The target was an RNA-binding protein from Mesorhizobium.

Target sequence: MPFSRYNGVFEPADLELLQRVFNQLCYERRLAQKDREQREDLATQIIREFNSGTTDEADLLQAFSRRHRRA

Starting nanobody binder, numbered sequentially along the chain: QLQLQESGPGLVKPSETLSLTCTVSGGSIISLYVALSWIRQPPGKGLEWIGHIFPSGSTNYNPSLENRVTISVDTSKNQFSLKLSSVTAADTAVYYCARIALGVEGSPGTLYRGQGTLVTVSS

Folding the sequences together gives this model.
């Protein structure tokens, strides 16, 4: 199980997945384009979480859900 | 159209520092929601991620390489670079730079990768 494996080589499908997660989280958090700093931080966090081995779309969304969870 | 091009010496001596630069043209190196990456492929092997740098300046490195890797950005030159210290023959590979960016509302994300440059570590 490569659950702890770091995953930093991006394929087009990875990009599409990350884009969907980013869009959904921005919507849920009501982040508009003017909220640039918050959106930049969220994008960075999503990419870091993916790199750390969380590569499933549902798991990524869960990791950043509205509930209090790890940073 | 955004393009990435790797540059640097093709031959590096053992124990020295491998130094590569990725020049970005056709767009800004620093844009919204970007990660700038270095990847390598040793002969006959798969792709290995080296690390990347975010607009904040923070970095994530492959744990197997992290003691030897530095990635930095020079926004004034629209470049980012890789330094890999204390090289051995095992570091012989084709090195690629890459840029991944998430899109703003209504725009798709983008992925660009350079053509790659062979670096041979040899006496």
């Amino acid at each position: 199980m490569p659950f702890s494996r770091y995953n930093g080589v991006f394929e087009p499908a990875d990009l599409e997945l990350l884009q969907r997660v980013f869009n959904q989280l921005c919507y849920e958090r009501r982040l508009a384009q003017k909220d640039r700093e918050q959106r930049e931080d969220l994008a960075t966090q999503i990419i870091r979480e993916f790199n750390s081995g969380t590569t499933d779309e549902a798991d990524l969304l869960q990791a950043f859900s509205r509930r209090h969870r790890r940073a | 159209q955004l393009q990435l091009q790797e540059s640097g010496p093709g031959l590096v001596k053992p124990s020295e520092t491998l130094s590569l630069t990725c020049t970005v043209s056709g767009g800004s190196i620093i844009s919204l929601y970007v990660a700038l990456s270095w990847i390598r492929q040793p002969p006959g092997k798969g792709l290995e991620w080296i690390g990347h740098i975010f607009p904040s300046g923070s970095t994530n490195y492959n744990p197997s390489l992290e003691n030897r890797v530095t990635i930095s950005v020079d926004t004034s030159k629209n470049q980012f670079s890789l330094k890999l210290s204390s090289v051995t023959a095992a570091d012989t590979a084709v090195y690629y730079c890459a840029r991944i960016a998430l899109g703003v509302e209504g725009s798709p994300g983008t992925l660009y990768r350079g053509q790659g440059t062979l670096v041979t570590v040899s006496s």

All structures and effects on binding described here came from computational prediction, not from laboratory experiments.

The first design gave the binder phenylalanine in place of Tyr33 and arginine in place of Thr110. The pair was predicted to diminish binding, so the starting nanobody remained the template, the best design so far and the basis for further edits. In CDR1, Tyr33 had packed against target Phe22, Arg39, Glu40 and Ala43 and hydrogen-bonded to Arg39. Phenylalanine, lacking the hydroxyl, lost that bond and the Glu40 contact. Position 110, in CDR3, only grazed target Leu15 with either side chain.

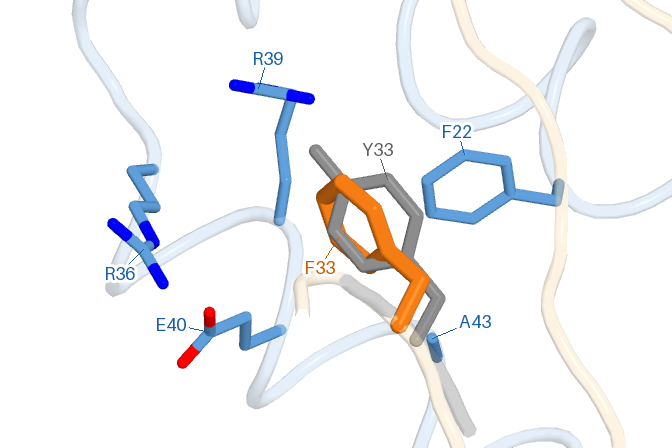
Phenylalanine in place of Tyr33 near target Phe22, Arg39 and Glu40, with the old side chain gray, the new one orange and target residues blue. Here and below, any dashes link polar atoms that lie close in one sampled model; the discussion ignores those that don't recur across predictions.

Next came tyrosine in place of Leu32, serine in place of Gly103 and valine in place of Thr110. The modelled interaction got much weaker. Yet CDR1 position 32 still lay against target Arg36, CDR3 position 103 kept its backbone hydrogen bond with target Gln19, and position 110 stayed marginal. The contacts did not explain the loss.

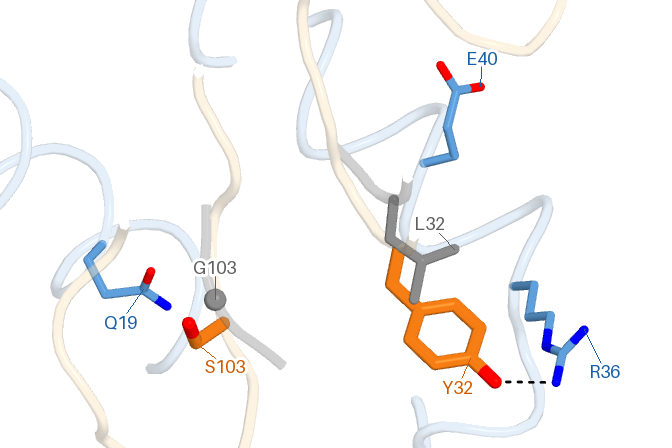
Serine in place of Gly103 and tyrosine in place of Leu32, with target Gln19, Arg36 and Glu40.

A design with threonine in place of Pro108, valine in place of Thr110 and isoleucine in place of Leu111 was far inferior by the score. In the template, Leu111 rested on target Glu11 and Pro12, while the other two CDR3 residues brushed target Gln19 and Leu15. The edited binder could not be placed reliably, leaving its contacts unknown.

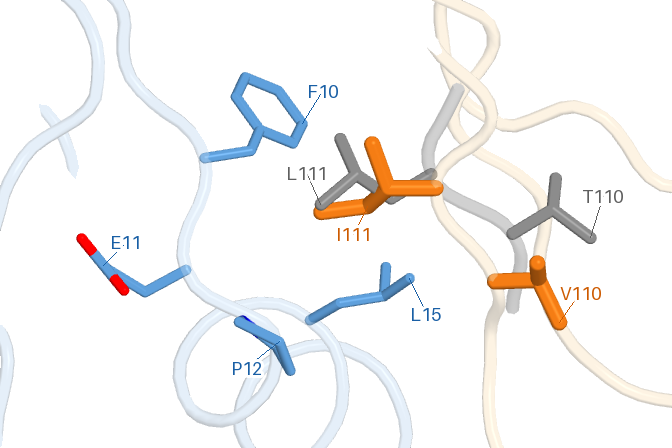
Isoleucine in place of Leu111 and valine in place of Thr110, with target Glu11, Pro12 and Leu15.

Glutamine in place of Ser58, leucine in place of Gly103 and glutamine in place of Glu105 were together predicted to diminish binding sharply. Ser58, in CDR2, and Glu105, in CDR3, had scarcely reached target Arg48 and Gln33, respectively, whereas Gly103 had bonded to target Gln19. No dependable arrangement of the new complex emerged.

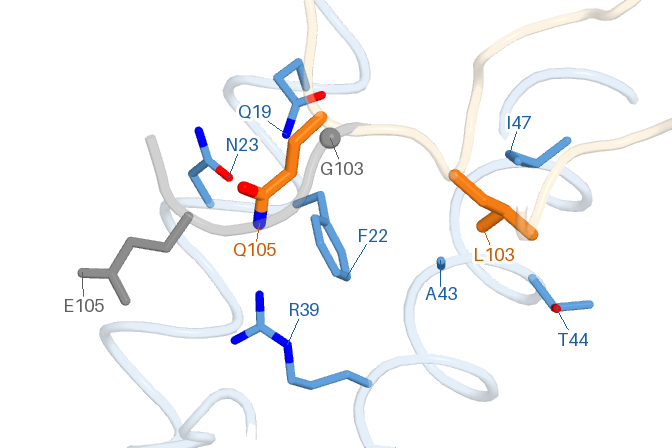
Leucine in place of Gly103 and glutamine in place of Glu105, overlaid on the template's pose near target Gln19, Phe22 and Arg39.

With valine in place of Gly103 and asparagine in place of Glu105, the modelled interaction became far weaker, and the binder's position was uncertain. Valine branches close to the backbone and may have disfavored the loop shape that met target Gln19, though its effect was not isolated.

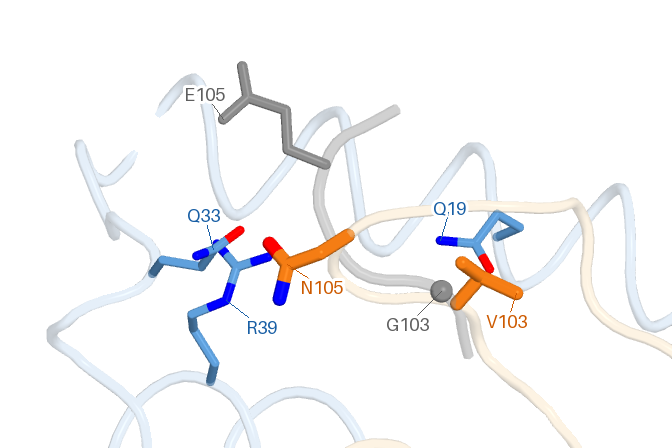
Valine in place of Gly103 and asparagine in place of Glu105, with target Gln19, Gln33 and Arg39.

Phenylalanine in place of Tyr33, paired with leucine in place of Ile100, left predicted binding about the same, and the template was kept. The ring held its packing but lost the hydrogen bond to target Arg39. In CDR3, Leu100 retained target Phe10 and added Leu15, while binder Leu111 also reached Phe10. The extra nonpolar contact may have offset the missing bond.

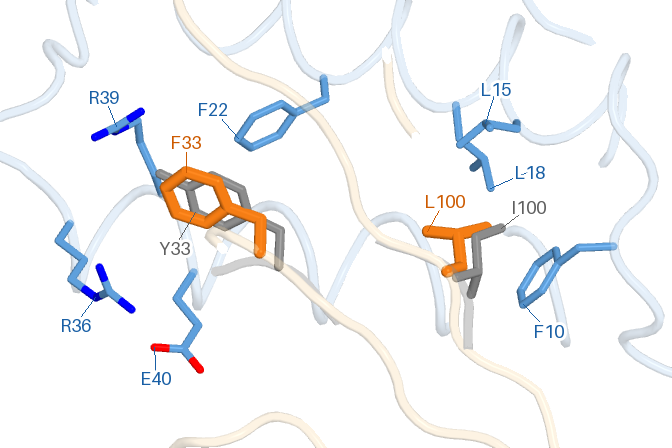
Phenylalanine in place of Tyr33 and leucine in place of Ile100, with target Phe10, Leu15, Phe22 and Arg39.

The next design combined tyrosine in place of Ser58, isoleucine in place of Leu102 and glutamate in place of Gly109. It was greatly inferior by the score and had no trustworthy pose. In the template's CDR3, Leu102 fitted against target Leu18, Gln19 and Phe22, and Gly109 made a backbone hydrogen bond with Gln19. Altered branching or a new charge may have suited this largely nonpolar helix face poorly.

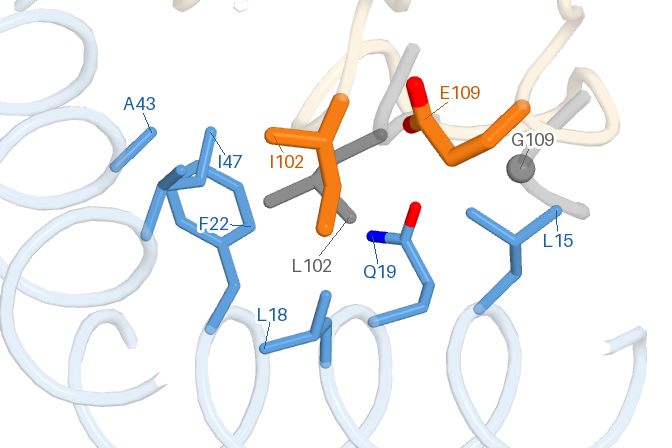
Isoleucine in place of Leu102 and glutamate in place of Gly109, with target Leu15, Leu18, Gln19 and Phe22.

Methionine in place of Leu102 and histidine in place of Gly103 weakened the modelled interaction severely. Both original residues had met the target helix at Gln19, one by packing and one by a backbone hydrogen bond. The new complex was too uncertain to show what replaced those contacts.

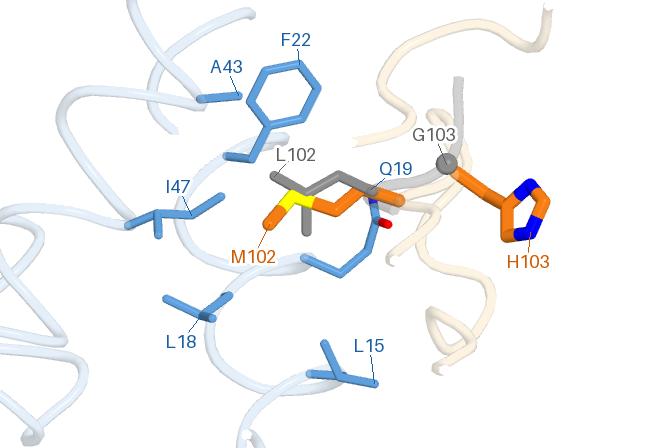
Methionine in place of Leu102 and histidine in place of Gly103, with target Leu18, Gln19 and Phe22.

Another design carried arginine in place of Asn60, glycine in place of Val104 and aspartate in place of Glu105. Predicted binding fell steeply, and no reliable placement was found. Asn60, in CDR2, had lightly touched target Arg48 and Asn51, and the other two had skimmed target Gln33. Repulsion from Arg48 or a floppier CDR3 could have contributed.

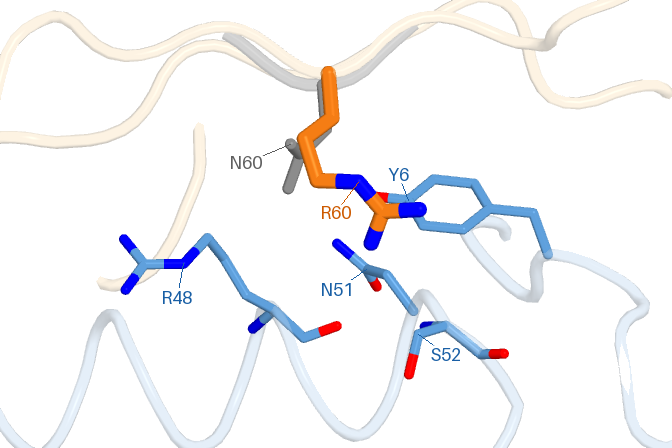
Arginine in place of Asn60, overlaid on the template's pose near target Tyr6, Arg48 and Asn51.

Leucine in place of His52, isoleucine in place of Gly103 and histidine in place of Glu105 made a design far inferior by the score. In CDR2, His52 had hydrogen-bonded to target Asn51, which a leucine side chain cannot do. With three edits and an unresolved pose, the cause stayed open.

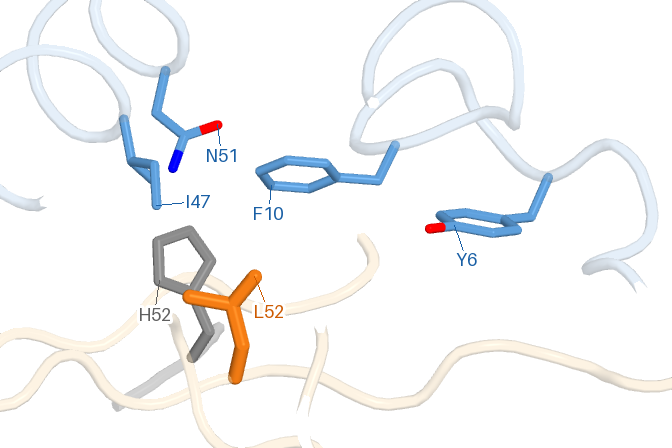
Leucine in place of His52, with target Phe10, Ile47 and Asn51.

Aspartate in place of Leu32, valine in place of His52 and tyrosine in place of Phe54 came next. The modelled interaction got weaker. Asp32 hardly reached target Arg36, and Val52 lay on target Gly8 without the bond to Asn51. Phe54 had packed against target Thr44, Ile47 and Arg48, which tyrosine only skimmed. The binder also shifted, and its Tyr33 lost target Phe22 and Arg39.

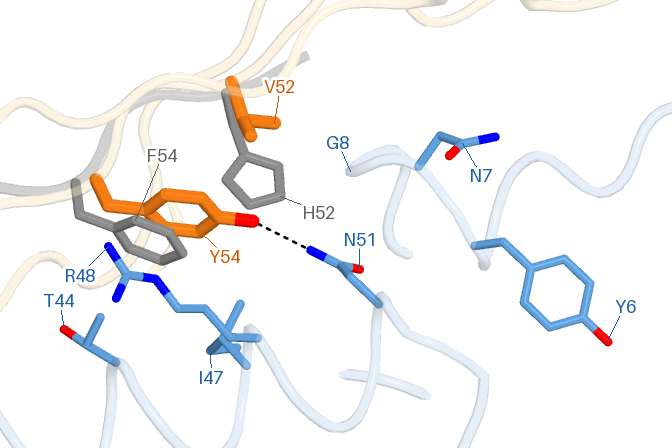
Tyrosine in place of Phe54 and valine in place of His52, with target Gly8, Thr44, Ile47, Arg48 and Asn51.

Leucine in place of Asn60, aspartate in place of Val104 and alanine in place of Glu105 were predicted to boost binding. Leu60 turned glancing contacts with target Arg48 and Asn51 into packing, plausibly helped by arginine's nonpolar stem. Asp104 settled against target Gln33 and formed a salt bridge with target Arg39, while Ala105 remained peripheral. Either gain could have mattered, and all three edits entered the template.

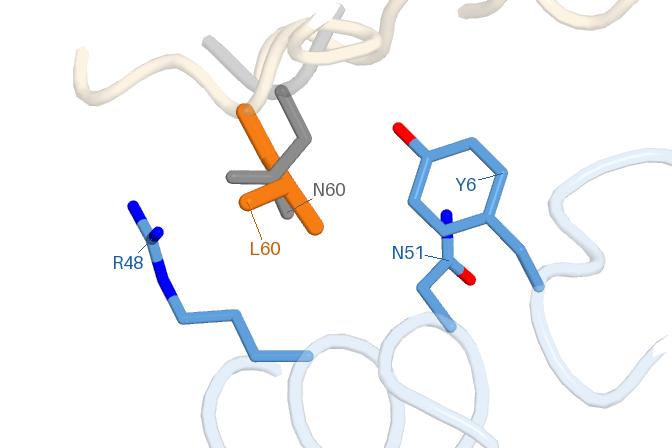
Leucine in place of Asn60, with target Tyr6, Arg48 and Asn51.

On this template, phenylalanine in place of Tyr33 and glutamate in place of Leu60 made the modelled interaction much weaker. Position 33 lost its hydrogen bond to target Arg39, a backbone bond with Glu40 and its packing on Ala43. Glu60 still lay against target Arg48 and hydrogen-bonded to Asn51, but the opposite charges formed no salt bridge.

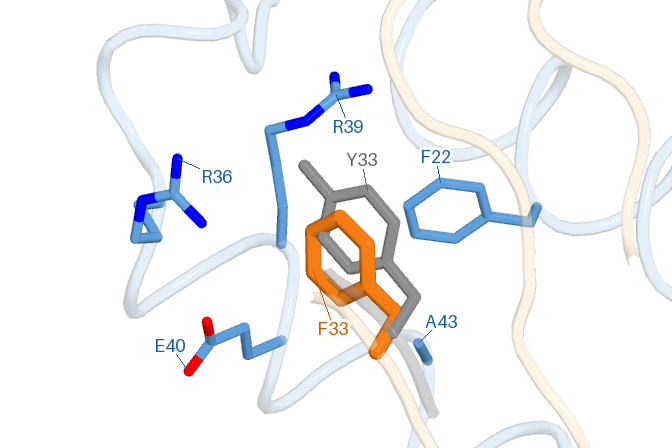
Phenylalanine in place of Tyr33, with target Phe22, Arg39, Glu40 and Ala43.

A design with tyrosine in place of Leu32 and methionine in place of Gly109 was far inferior by the score. Tyr32 stayed on target Arg36, and Met109 kept the backbone bond with target Gln19 while reaching Ile47. The pose shifted, perhaps to accommodate the long side chain. Binder Val34 and His52 gained packing around target Ile47, but binder Tyr33 lost target Phe22 and Arg39.

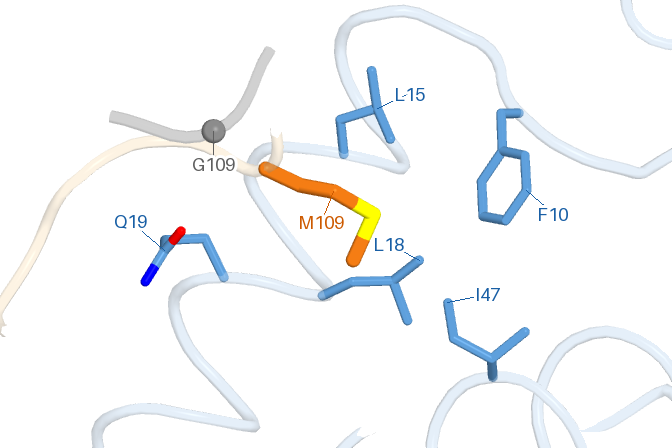
Methionine in place of Gly109, with target Leu15, Gln19 and Ile47.

Asparagine in place of Gly103, threonine in place of Asp104 and asparagine in place of Ala105 were predicted to diminish binding. Contacts at positions 103 and 105 were unchanged, but neutral Thr104 could only lean on target Arg39, without a salt bridge. Binder Tyr33 again lost target Phe22 and Arg39, and new contacts with target Asn7, Arg36 and Ala43 apparently did not compensate.

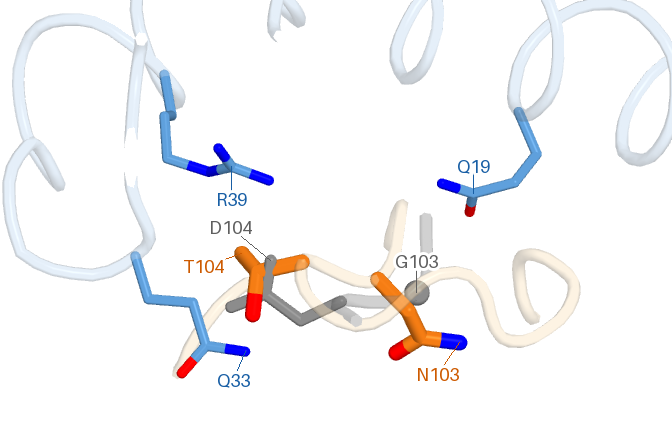
Asparagine in place of Gly103 and threonine in place of Asp104, with target Gln19, Gln33 and Arg39.

With serine in place of Ala105 and proline in place of Gly109, the modelled interaction got stronger. Ser105 had no lasting target contact. Pro109 traded the backbone hydrogen bond for packing on target Leu15 and Gln19, and binder Ile100 also reached Leu15, although contacts with target Tyr6 and Glu11 were lost. Proline's compact ring may have covered the helix while stiffening CDR3. Both edits joined the template.

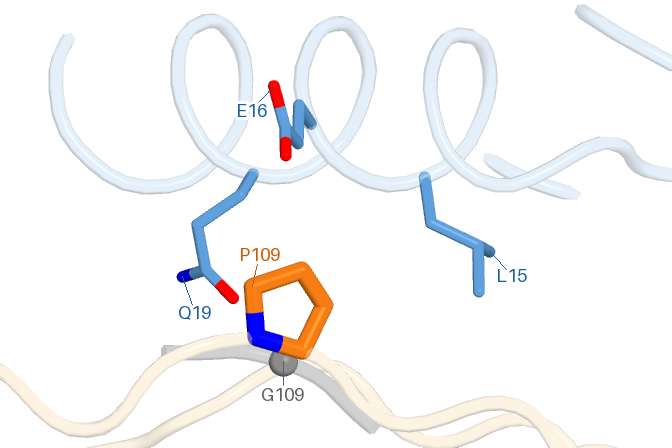
Proline in place of Gly109, with target Leu15, Glu16 and Gln19.

Phenylalanine in place of Tyr33 was then paired with tyrosine in place of Leu60. Predicted binding dropped greatly. Phe33 kept its packing but lost the bonds with target Arg39 and Glu40. Tyr60 packed on target Arg48 but no longer on Asn51, and binder Ser58 and Thr59 lost hydrogen bonds to Arg48, suggesting that the larger ring disturbed CDR2.

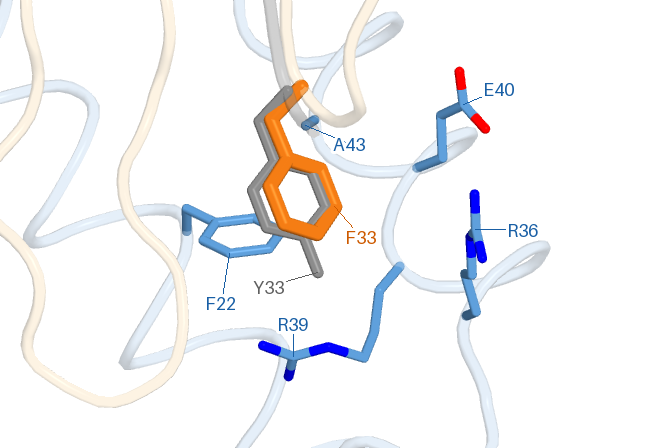
Phenylalanine in place of Tyr33, with target Phe22, Arg36, Arg39 and Glu40.

Glycine in place of Leu32, arginine in place of Pro55 and glutamine in place of Gly103 produced a design superior by the score, which became the template. Gly32 exchanged packing on target Arg36 for a backbone hydrogen bond. In CDR2, Pro55 had barely met target Glu40, whereas Arg55 packed against it and formed a salt bridge, perhaps outweighing the like charge of nearby Arg36. Gln103 preserved the backbone bond with target Gln19. Binder Trp49 regained target Tyr6, while binder Tyr33 lost its backbone bond with Glu40.

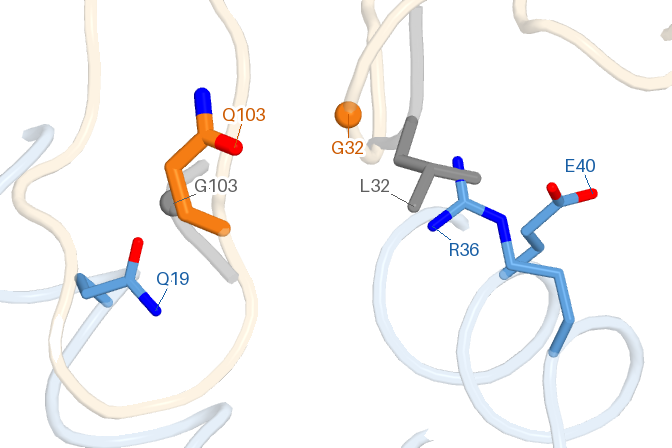
Glutamine in place of Gly103 and glycine in place of Leu32, with target Gln19, Arg36 and Glu40.

Proline in place of Arg55, proline in place of Ser105 and tyrosine in place of Leu111 left the modelled interaction essentially unchanged, so the template stood. Pro55 touched target Glu40 without the salt bridge, Tyr111 kept target Leu15 but lost Pro12, and binder Tyr33 lost its bond to target Arg39. New packing of Pro105 on target Asn23 may have compensated, or the lost contacts may have mattered little.

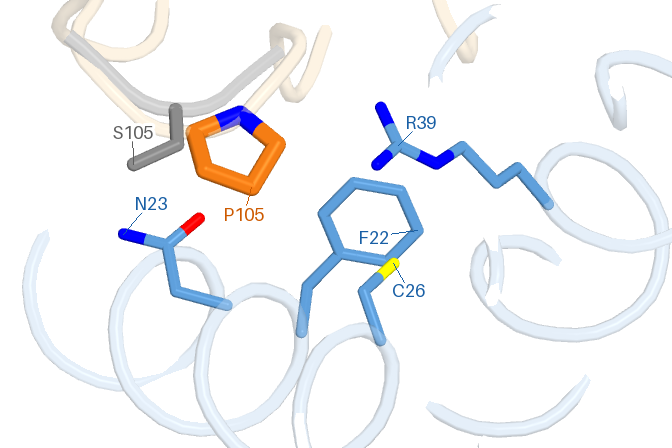
Proline in place of Ser105, with target Phe22, Asn23, Cys26 and Arg39.

The best design overall carried Gly32, Arg55, Leu60, Gln103, Asp104, Ser105 and Pro109. It was far superior to the start by the score, with a confidently predicted interface.

Final sequence: QLQLQESGPGLVKPSETLSLTCTVSGGSIISGYVALSWIRQPPGKGLEWIGHIFRSGSTLYNPSLENRVTISVDTSKNQFSLKLSSVTAADTAVYYCARIALQDSGSPPTLYRGQGTLVTVSS

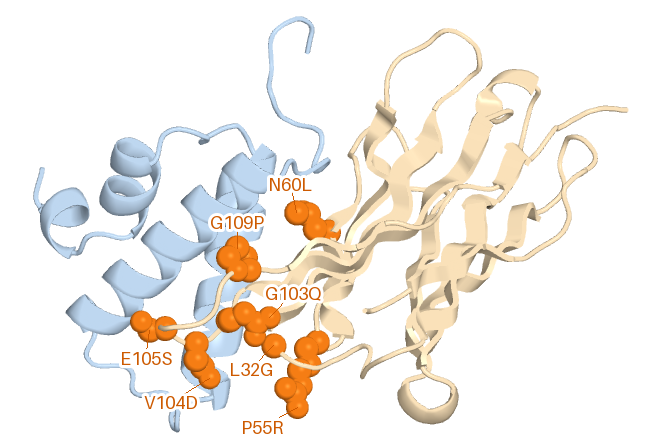
The final complex, with the target pale blue, the binder pale orange and side chains that differ from the start as orange spheres.

The predictions favored nonpolar binder side chains against the target surface from Phe10 to Phe22, supplied by Ile100, Leu102, Pro109 and Leu111. The binder's framework residues Ile39, Leu47, Trp49 and Pro63 covered the target loop from Tyr6 to Val9. Along the target helix from Thr44 to Asn51, the preferred partners were a hydrogen-bonding histidine at binder position 52, phenylalanine at 54 and leucine at 60.

Around target Arg39 and Glu40, the predictions favored tyrosine at binder position 33, for both packing and hydrogen bonding, and complementary charges: aspartate at 104 and, less certainly, arginine at 55. Binder positions 32 and 103 contributed backbone hydrogen bonds, with glycine and glutamine in the best combination.

The predictions argued against shifts that pulled binder Tyr33 off target Phe22 and Arg39, and against charged or aromatic residues at binder position 60, branched nonpolar ones at 103, loss of the acid at 104 and long side chains at 109. Because every design combined edits, these preferences remained inferences about individual positions.